The target is S-adenosylmethionine decarboxylase proenzyme from an Anaerolineae bacterium.

Target sequence: MIFHHTQSIMGKHAIIDLSGCDSDIMRDRESILERLKQAAQIAKVTVVGHFEHYFSPEGYSAVLVLEESHLSIHTWPEYRYISLDLYSCNLETDFDAVEQFLAQEFKATTVESQLLKRKFSPTPVSAPVSLVQRLMGRRC

Starting nanobody, numbered sequentially along the chain: EVQLQASGGGLVQAGGSLRLSCAASRSISSFKTLGWYRQAPGKQRELVASILSNGSKYYPDSVKGRFAISRDNAENTVYLQMNSLKPEDTAVYYCNTRDSDYENFWGQGTQVTVSS

Modelled complex:
Amino acid sequence: MIFHHTQSIMGKHAIIDLSGCDSDIMRDRESILERLKQAAQIAKVTVVGHFEHYFSPEGYSAVLVLEESHLSIHTWPEYRYISLDLYSCNLETDFDAVEQFLAQEFKATTVESQLLKRKFSPTPVSAPVSLVQRLMGRRC
Amino acid sequence: EVQLQASGGGLVQAGGSLRLSCAASRSISSFKTLGWYRQAPGKQRELVASILSNGSKYYPDSVKGRFAISRDNAENTVYLQMNSLKPEDTAVYYCNTRDSDYENFWGQGTQVTVSS
Repeated sequence: MIFHHTQSIMGKHAIIDLSGCDSDIMRDRESILERLKQAAQIAKVTVVGHFEHYFSPEGYSAVLVLEESHLSIHTWPEYRYISLDLYSCNLETDFDAVEQFLAQEFKATTVESQLLKRKFSPTPVSAPVSLVQRLMGRRC
Repeated sequence: EVQLQASGGGLVQAGGSLRLSCAASRSISSFKTLGWYRQAPGKQRELVASILSNGSKYYPDSVKGRFAISRDNAENTVYLQMNSLKPEDTAVYYCNTRDSDYENFWGQGTQVTVSS
């Protein structure tokens, strides 16, 4: 008898490329964090913290740590290009709404994206009740 | 798998209107994102309009206010109403659907030619 199921999906990971973005909006780097927080609200994910980096002369990167994992952005105004990724362990996260919102905010003319399923092959376990309670108490 | 059939293109004078239709072989209510794209010779394909399953719509500035995307779930059809057409709108127009796993399905294009 086989104990072991094949794989468990732990989360989904959207990889998003925005092209043809408005360079002036991208150069307004002080506004980008708030736009990302709005995207998180739309996705129904919860921001725990963030880190920003301002590149000289004009690029920007940020990572938002979420209860559901993360949202990141990297901008290249000189190429009118933005790369984003949103990883969420909440399988009900609205990835399409985030993509559309950020495309609108940056006026992208082309959007390319993939949605990856993040998986592992669990080892069969006879878990005590206390282990189940600990897992139930974690995020997601 | 879904088959998409775009129609409604043609030759029109500047300032005129056209309505494009995209008939789907199965229910469009199962797709998260429906859209229209266009490609002129020698140019990259560009997004013209998209609509999410929740009704939210996006248009780039080049067509905002002139183009309108809509859907009819009962007829399994996506529409693009194009008004105030300009010569620079001349292109092949493609409809697209995307499911919740981000699998994309494309229709054959329909030519729109706007004469000045």

All structures and outcomes here are computed rather than measured, and real binding may differ.

## Design 1: Lys32 to Thr

Replacing Lys32 with Thr in the binder's CDR1 makes the design rank better than the starting nanobody. The lysine only rests against Asp96 on a target helix, whereas threonine hydrogen-bonds to it. A short hydroxyl side chain seems to suit this carboxylate, enough to outweigh lost backbone hydrogen bonds from binder Leu47 to target Thr109 and from binder Ser56 to target Gln100. This design becomes the reference.

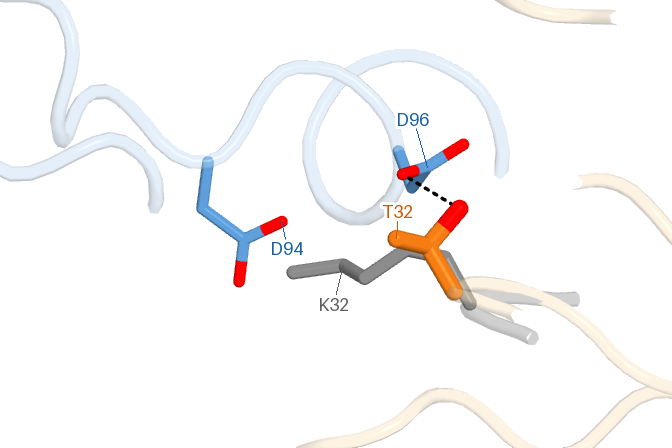
Binder Lys32 to Thr beside target Asp94 and Asp96, with the old side chain gray, the new one orange and target residues blue. Each close-up shows one of several predicted models, with close polar atoms joined by dashes; the text follows the consensus of the predictions, so the two can differ.

## Design 2: Leu52 to Tyr

With Leu52 changed to Tyr in CDR2, predicted affinity is far lower. Leucine lies against target Asp96 and Ala97, while tyrosine meets Gln100 instead and the pose shifts. Binder Thr33 and Ser50 lose their hydrogen bonds to target Asp96 and Gln100, although others form elsewhere. The ring is probably too bulky for this spot on the helix, and Leu52 stays.

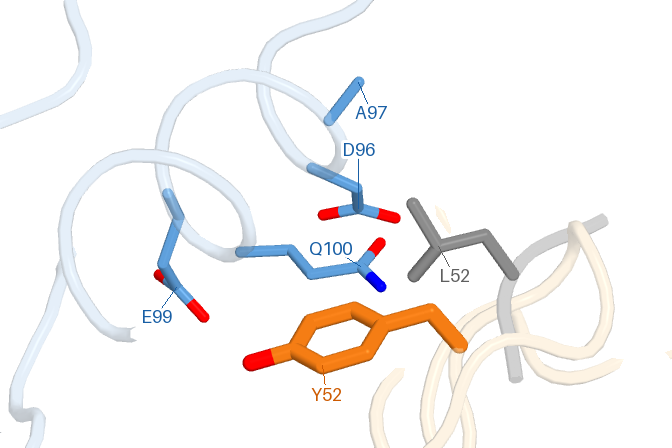
Binder Leu52 to Tyr, with target Asp96, Ala97, Glu99 and Gln100.

## Design 3: Thr32 to Val

Changing the binder's Thr32 to Val is computed to be highly unfavorable. Valine is nearly the same shape and still touches target Asp96, but it cannot hydrogen-bond to it. Binder Tyr102 picks up a bond to that aspartate without rescuing the design. The comparison suggests that threonine's hydroxyl matters more than its small size, so the reference keeps Thr32.

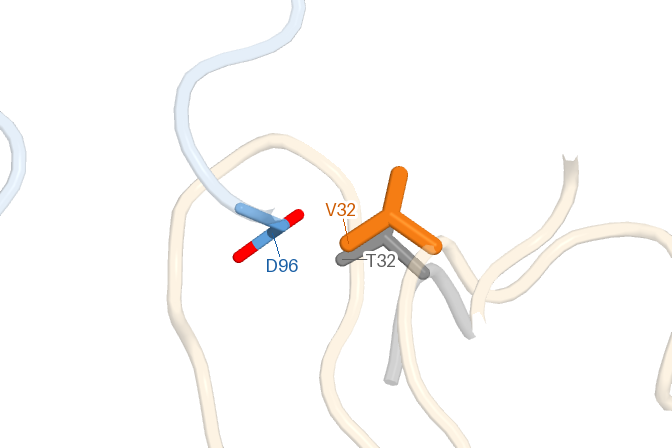
Binder Thr32 to Val next to target Asp96.

## Design 4: Tyr102 to Ile

Ile in place of Tyr102, in CDR3, ranks much worse. Tyrosine spans from Phe95 on the target helix to Ser113, Gln114 and Leu115 on a strand. Isoleucine reaches only the helix, at Phe95, Asp96 and Glu99. The pose shifts, and binder Ser50 loses its hydrogen bond to target Gln100. A large ring appears necessary to bridge helix and strand, and Tyr102 is retained.

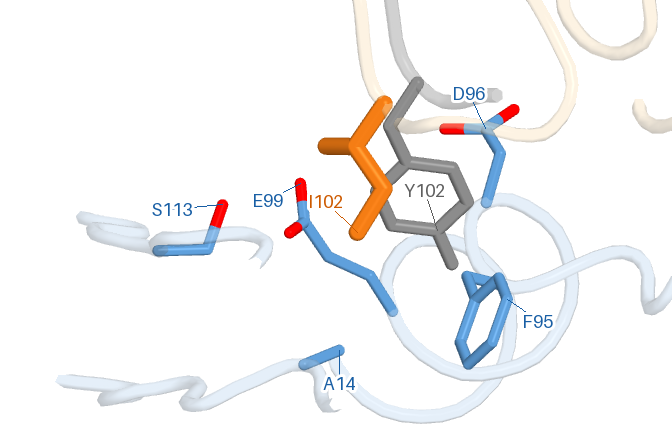
Binder Tyr102 to Ile near target Phe95, Asp96, Glu99 and Ser113, with the old binder laid onto the new pose.

## Design 5: Ser50 to Gly and Leu52 to Arg

This pair of CDR2 replacements, Ser50 to Gly and Leu52 to Arg, is far inferior by the score. The binder can no longer be placed reliably, so its new contacts are unknown. Glycine lacks the hydroxyl that bonds to target Gln100, and arginine puts a long, charged chain where leucine meets target Asp96 and Ala97. Either could be responsible, and neither is kept.

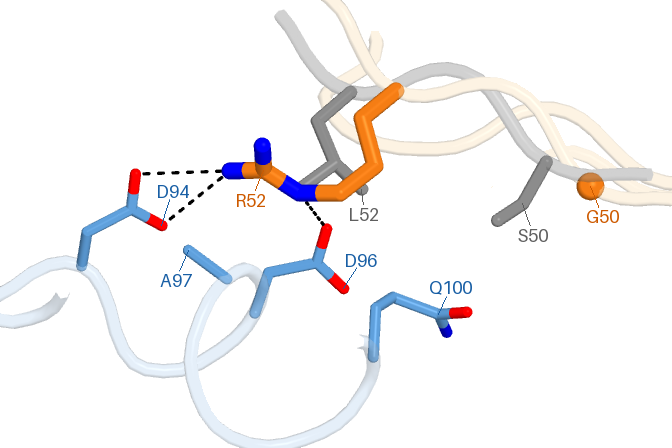
Binder Leu52 to Arg and Ser50 to Gly, with target Asp94, Asp96, Ala97 and Gln100.

## Design 6: Tyr58 to Trp

Swapping CDR2's Tyr58 for Trp leaves predicted affinity about the same. Both rings lie against target Gln100 and Gln104. Tryptophan gives up the contact with target Phe101, while binder Ser56 gains a hydrogen bond to target Gln100. This part of the helix seems to accept either aromatic side chain, and the reference stays as it is.

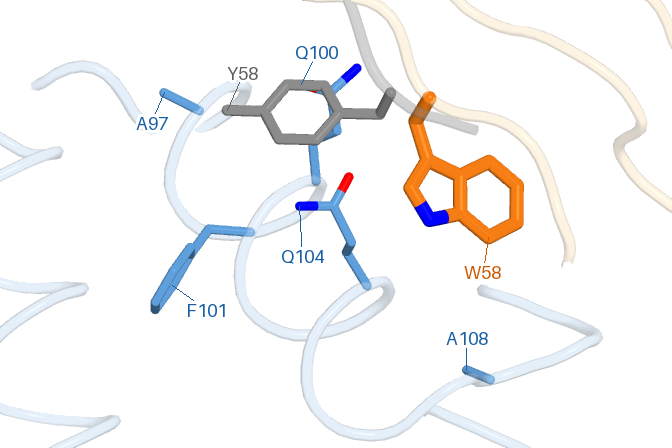
Binder Tyr58 to Trp, with target Gln100, Phe101 and Gln104.

## Design 7: Asn54 to Phe and Asp101 to Met

When Asn54 becomes Phe in CDR2 and Asp101 becomes Met in CDR3, the design ranks far worse. No dependable pose emerges. In the reference, binder Asn54 only grazes target Asp94, but binder Asp101 forms a salt bridge with target Lys117, which methionine cannot make. That loss is a plausible contributor, though it cannot be separated from the new phenylalanine. Both replacements are dropped.

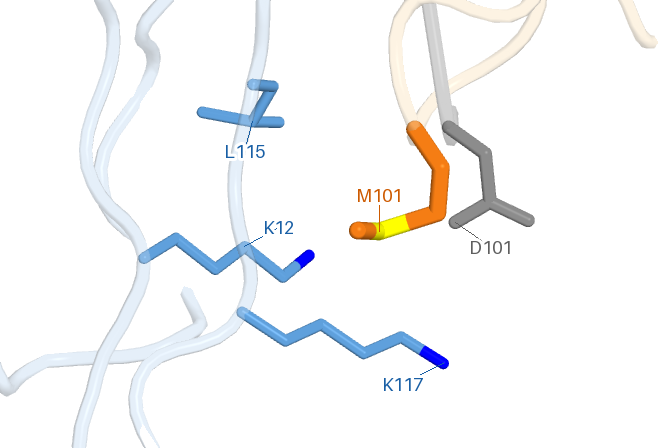
Binder Asp101 to Met, with target Lys12, Leu115 and Lys117.

## Design 8: Asp101 to Thr

Predicted affinity is lower when binder Asp101 alone is changed to Thr. The salt bridge to target Lys117 disappears, leaving only a faint contact with target Leu115. Hydrogen bonds to the target backbone at Phe95, Ala108 and Thr109 appear elsewhere but do not compensate. A neutral polar group seems a poor substitute for the charge, so Asp101 remains.

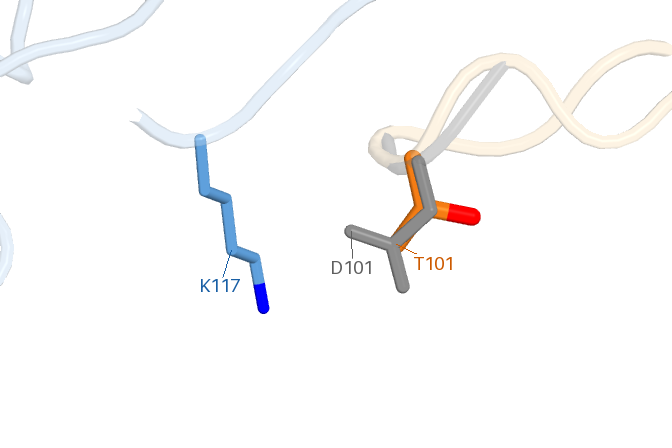
Binder Asp101 to Thr beside target Lys117.

## Design 9: Asp101 to Phe

Putting Phe in place of the binder's Asp101 is computed to be unfavorable. The ring leans against target Lys12 and Lys117 but offers nothing to balance their positive charge. Together with the threonine result, this suggests that the site prefers an acid to either a small polar group or added nonpolar surface. The reference is unchanged.

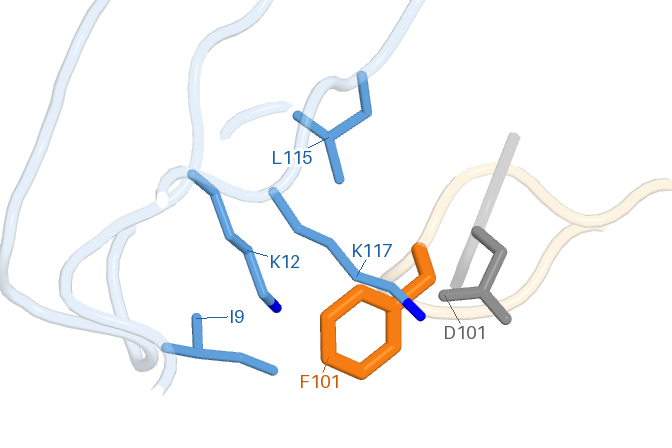
Binder Asp101 to Phe, with target Ile9, Lys12, Leu115 and Lys117.

## Design 10: Tyr58 to Leu and Arg98 to Met

Combining Tyr58 to Leu in CDR2 with Arg98 to Met in CDR3 gives a far lower predicted affinity. The binder's placement becomes uncertain. In the reference, Arg98 forms salt bridges with target Asp96 and Glu99 and a hydrogen bond with target Ser113, which methionine is not equipped to replace. Leucine also removes the ring lying along target Gln100, Phe101 and Gln104. The cost cannot be divided between them, and both are discarded.

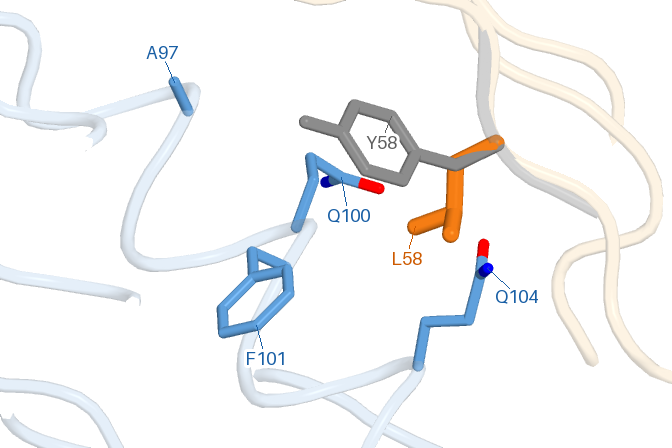
Binder Tyr58 to Leu near target Gln100, Phe101 and Gln104, with the variant laid onto the earlier design's pose.

## Design 11: Tyr59 to Trp and Ser100 to Phe

The design with Tyr59 to Trp in CDR2 and Ser100 to Phe in CDR3 is inferior by the score. Binder position 59 keeps its hydrogen bond to target Gln104, which uses the binder's backbone. Binder position 100 only brushes target Lys12 and Leu115, before and after. The contacts do not explain the decline, and neither ring is adopted.

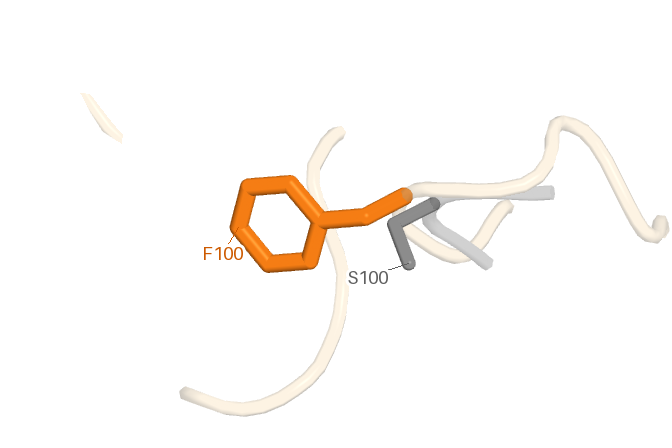
Binder Ser100 to Phe, with no target residue close enough to be drawn.

## Design 12: Leu52 to Arg

On its own, binder Leu52 to Arg ranks far worse. Arginine forms a salt bridge with target Asp94 and touches Ala97 and Gln100, but leucine's contact with Asp96 is gone. Binder Tyr58 also loses its contacts with target Gln100 and Phe101. As with tyrosine here, a larger side chain seems to disturb how CDR2 sits on the helix, and a new salt bridge does not offset that. Leu52 stays.

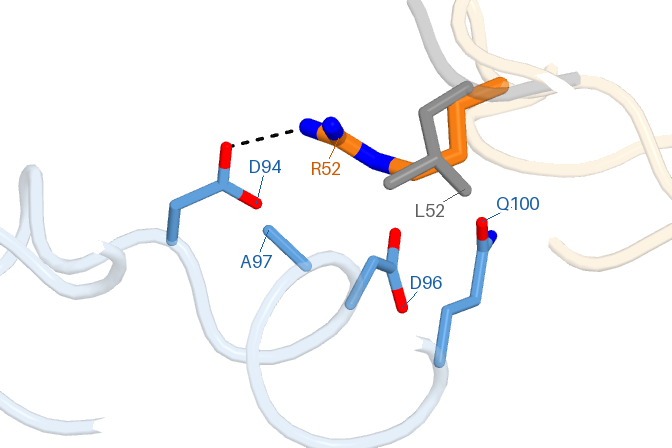
Binder Leu52 to Arg, with target Asp94, Asp96, Ala97 and Gln100.

## Design 13: Lys57 to Thr

Replacing Lys57 with Thr in CDR2 gives a higher predicted affinity. The lysine has no consistent target contact in the reference, and threonine only skims target Gln100 and Gln104. Elsewhere, the backbone hydrogen bonds from binder Leu47 to target Thr109 and from binder Ser56 to target Gln100 return, and binder Tyr58 trades target Phe101 for Ala103. The benefit may therefore be indirect, perhaps because a β-branched residue steadies this strand of the binder. This design is the new reference.

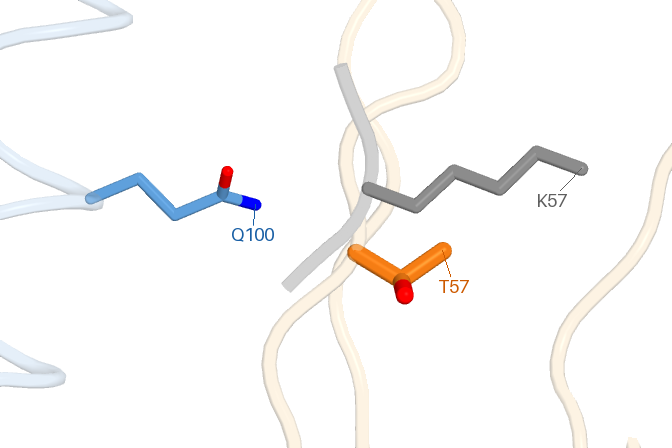
Binder Lys57 to Thr near target Gln100.

## Design 14: Leu52 to Ser and Arg98 to Lys

Making the binder replacements Leu52 to Ser and Arg98 to Lys together is computed to be very unfavorable. The predicted pose is too uncertain to read contacts from. Serine has little of the nonpolar surface that leucine sets against target Asp96, Ala97 and Gln100. Lysine keeps the charge but lacks arginine's broad guanidinium group, which may be needed to engage target Asp96, Glu99 and Ser113 at once. Neither effect is isolated, and the reference stands.

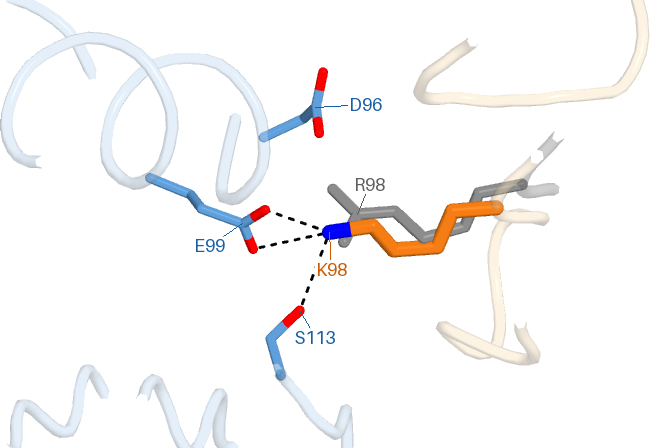
Binder Arg98 to Lys, with target Asp96, Glu99 and Ser113.

## Design 15: Tyr58 to Thr and Tyr102 to Ile

With binder Tyr58 changed to Thr and Tyr102 to Ile, the design ranks much worse. No trustworthy complex is predicted. In the reference, Tyr58 covers target Gln100, Ala103 and Gln104 and bonds to the Ala108 backbone, while Tyr102 links target Asp96 to the strand from Ser113 to Leu115. Ile102 is already costly alone in design 4, so this says little about Thr58. Neither is carried forward.

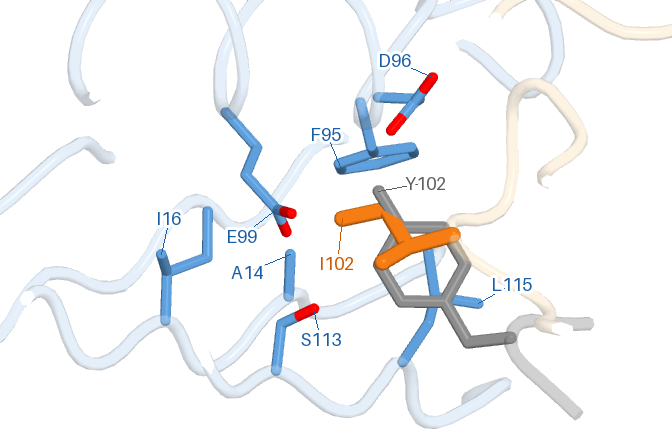
Binder Tyr102 to Ile, with target Phe95, Asp96, Glu99, Ser113 and Leu115.

## Design 16: Ser30 to Asp and Tyr102 to Trp

Changing Ser30 to Asp in CDR1 and Tyr102 to Trp in CDR3 yields a design that is superior by the score. Binder position 30 makes no stable target contact either way. Tryptophan keeps a hydrogen bond to target Asp96 and the contacts from Ser113 to Leu115, and it also reaches target Ala14, Ile16, Phe95 and Glu99. Binder Tyr58 adds a bond to the target Ala103 backbone. Fuller filling of the partly hydrophobic space between helix and sheet is a plausible explanation, but no design separates the replacements. Both enter the reference.

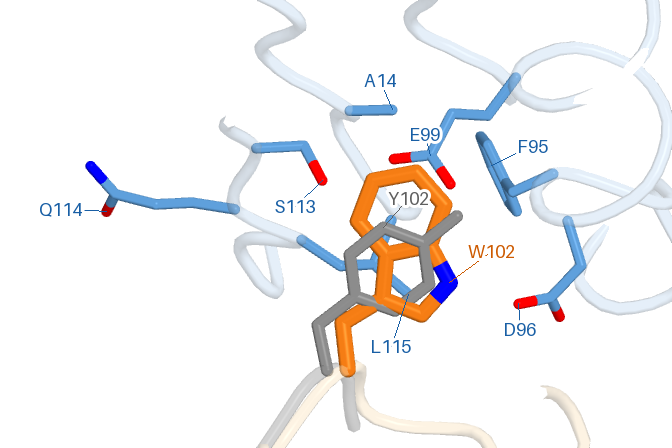
Binder Tyr102 to Trp, with target Ala14, Phe95, Asp96, Glu99, Ser113, Gln114 and Leu115.

## Design 17: Leu52 to Ile

Binder Leu52 to Ile ranks about level with the reference. Isoleucine touches target Asp96, Ala97 and Gln100 just as leucine does, although framework Arg45 of the binder loses its backbone hydrogen bond to target Thr110. The site apparently tolerates different branching when size and hydrophobicity are preserved. Leu52 is kept.

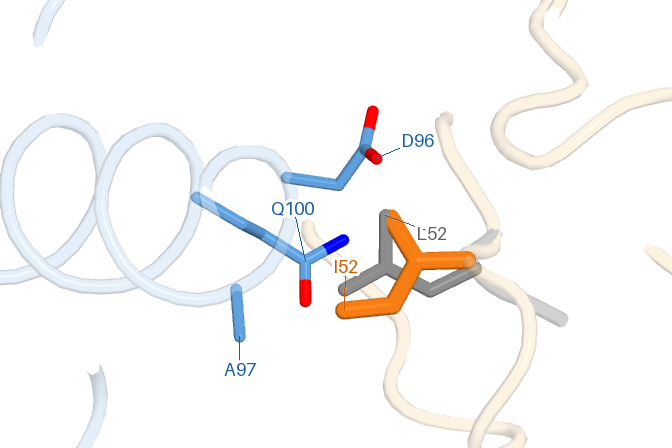
Binder Leu52 to Ile, with target Asp96, Ala97 and Gln100.

## What the predictions favor

The best overall is design 16, which carries Ser30 to Asp, Lys32 to Thr, Lys57 to Thr and Tyr102 to Trp. It ranks far better than the starting nanobody, and its interface is predicted with confidence.

Final sequence: EVQLQASGGGLVQAGGSLRLSCAASRSISDFTTLGWYRQAPGKQRELVASILSNGSTYYPDSVKGRFAISRDNAENTVYLQMNSLKPEDTAVYYCNTRDSDWENFWGQGTQVTVSS

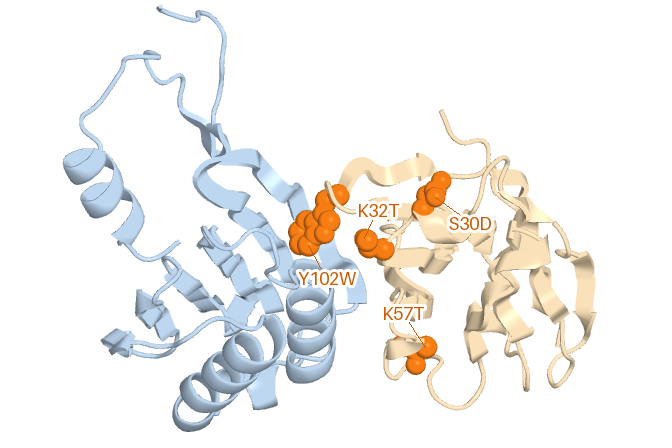
The whole final complex, with the target pale blue, the binder pale orange and the side chains that differ from the start as orange spheres.

The predicted interface centers on the target helix from Phe95 to Gln104 and the neighboring sheet. The predictions favor surrounding target Asp96 with polar partners: the hydroxyls of binder Thr32 and Thr33, and binder Arg98, which also pairs with target Glu99. Binder position 102 suits a large aromatic side chain bridging helix and sheet, with Trp in the best design. Binder position 101 suits an acid facing target Lys12 and Lys117.

In CDR2, the predictions favor Leu or Ile at 52, Thr over Lys at 57, and Tyr or Trp at 58. Binder Ser50 bonds to target Gln100, while framework Arg45, Leu47 and Asp61 hold target Thr110, Thr109 and Lys107. Support for Ser50, Arg98 and Asp30 comes only from paired replacements, and Thr33 and the framework contacts are untested.

The replacements to avoid, by these predictions, are those that remove the hydroxyl at binder position 32, put a bulky or long charged residue at 52, neutralize 101, or trade the ring at 102 for a smaller aliphatic side chain.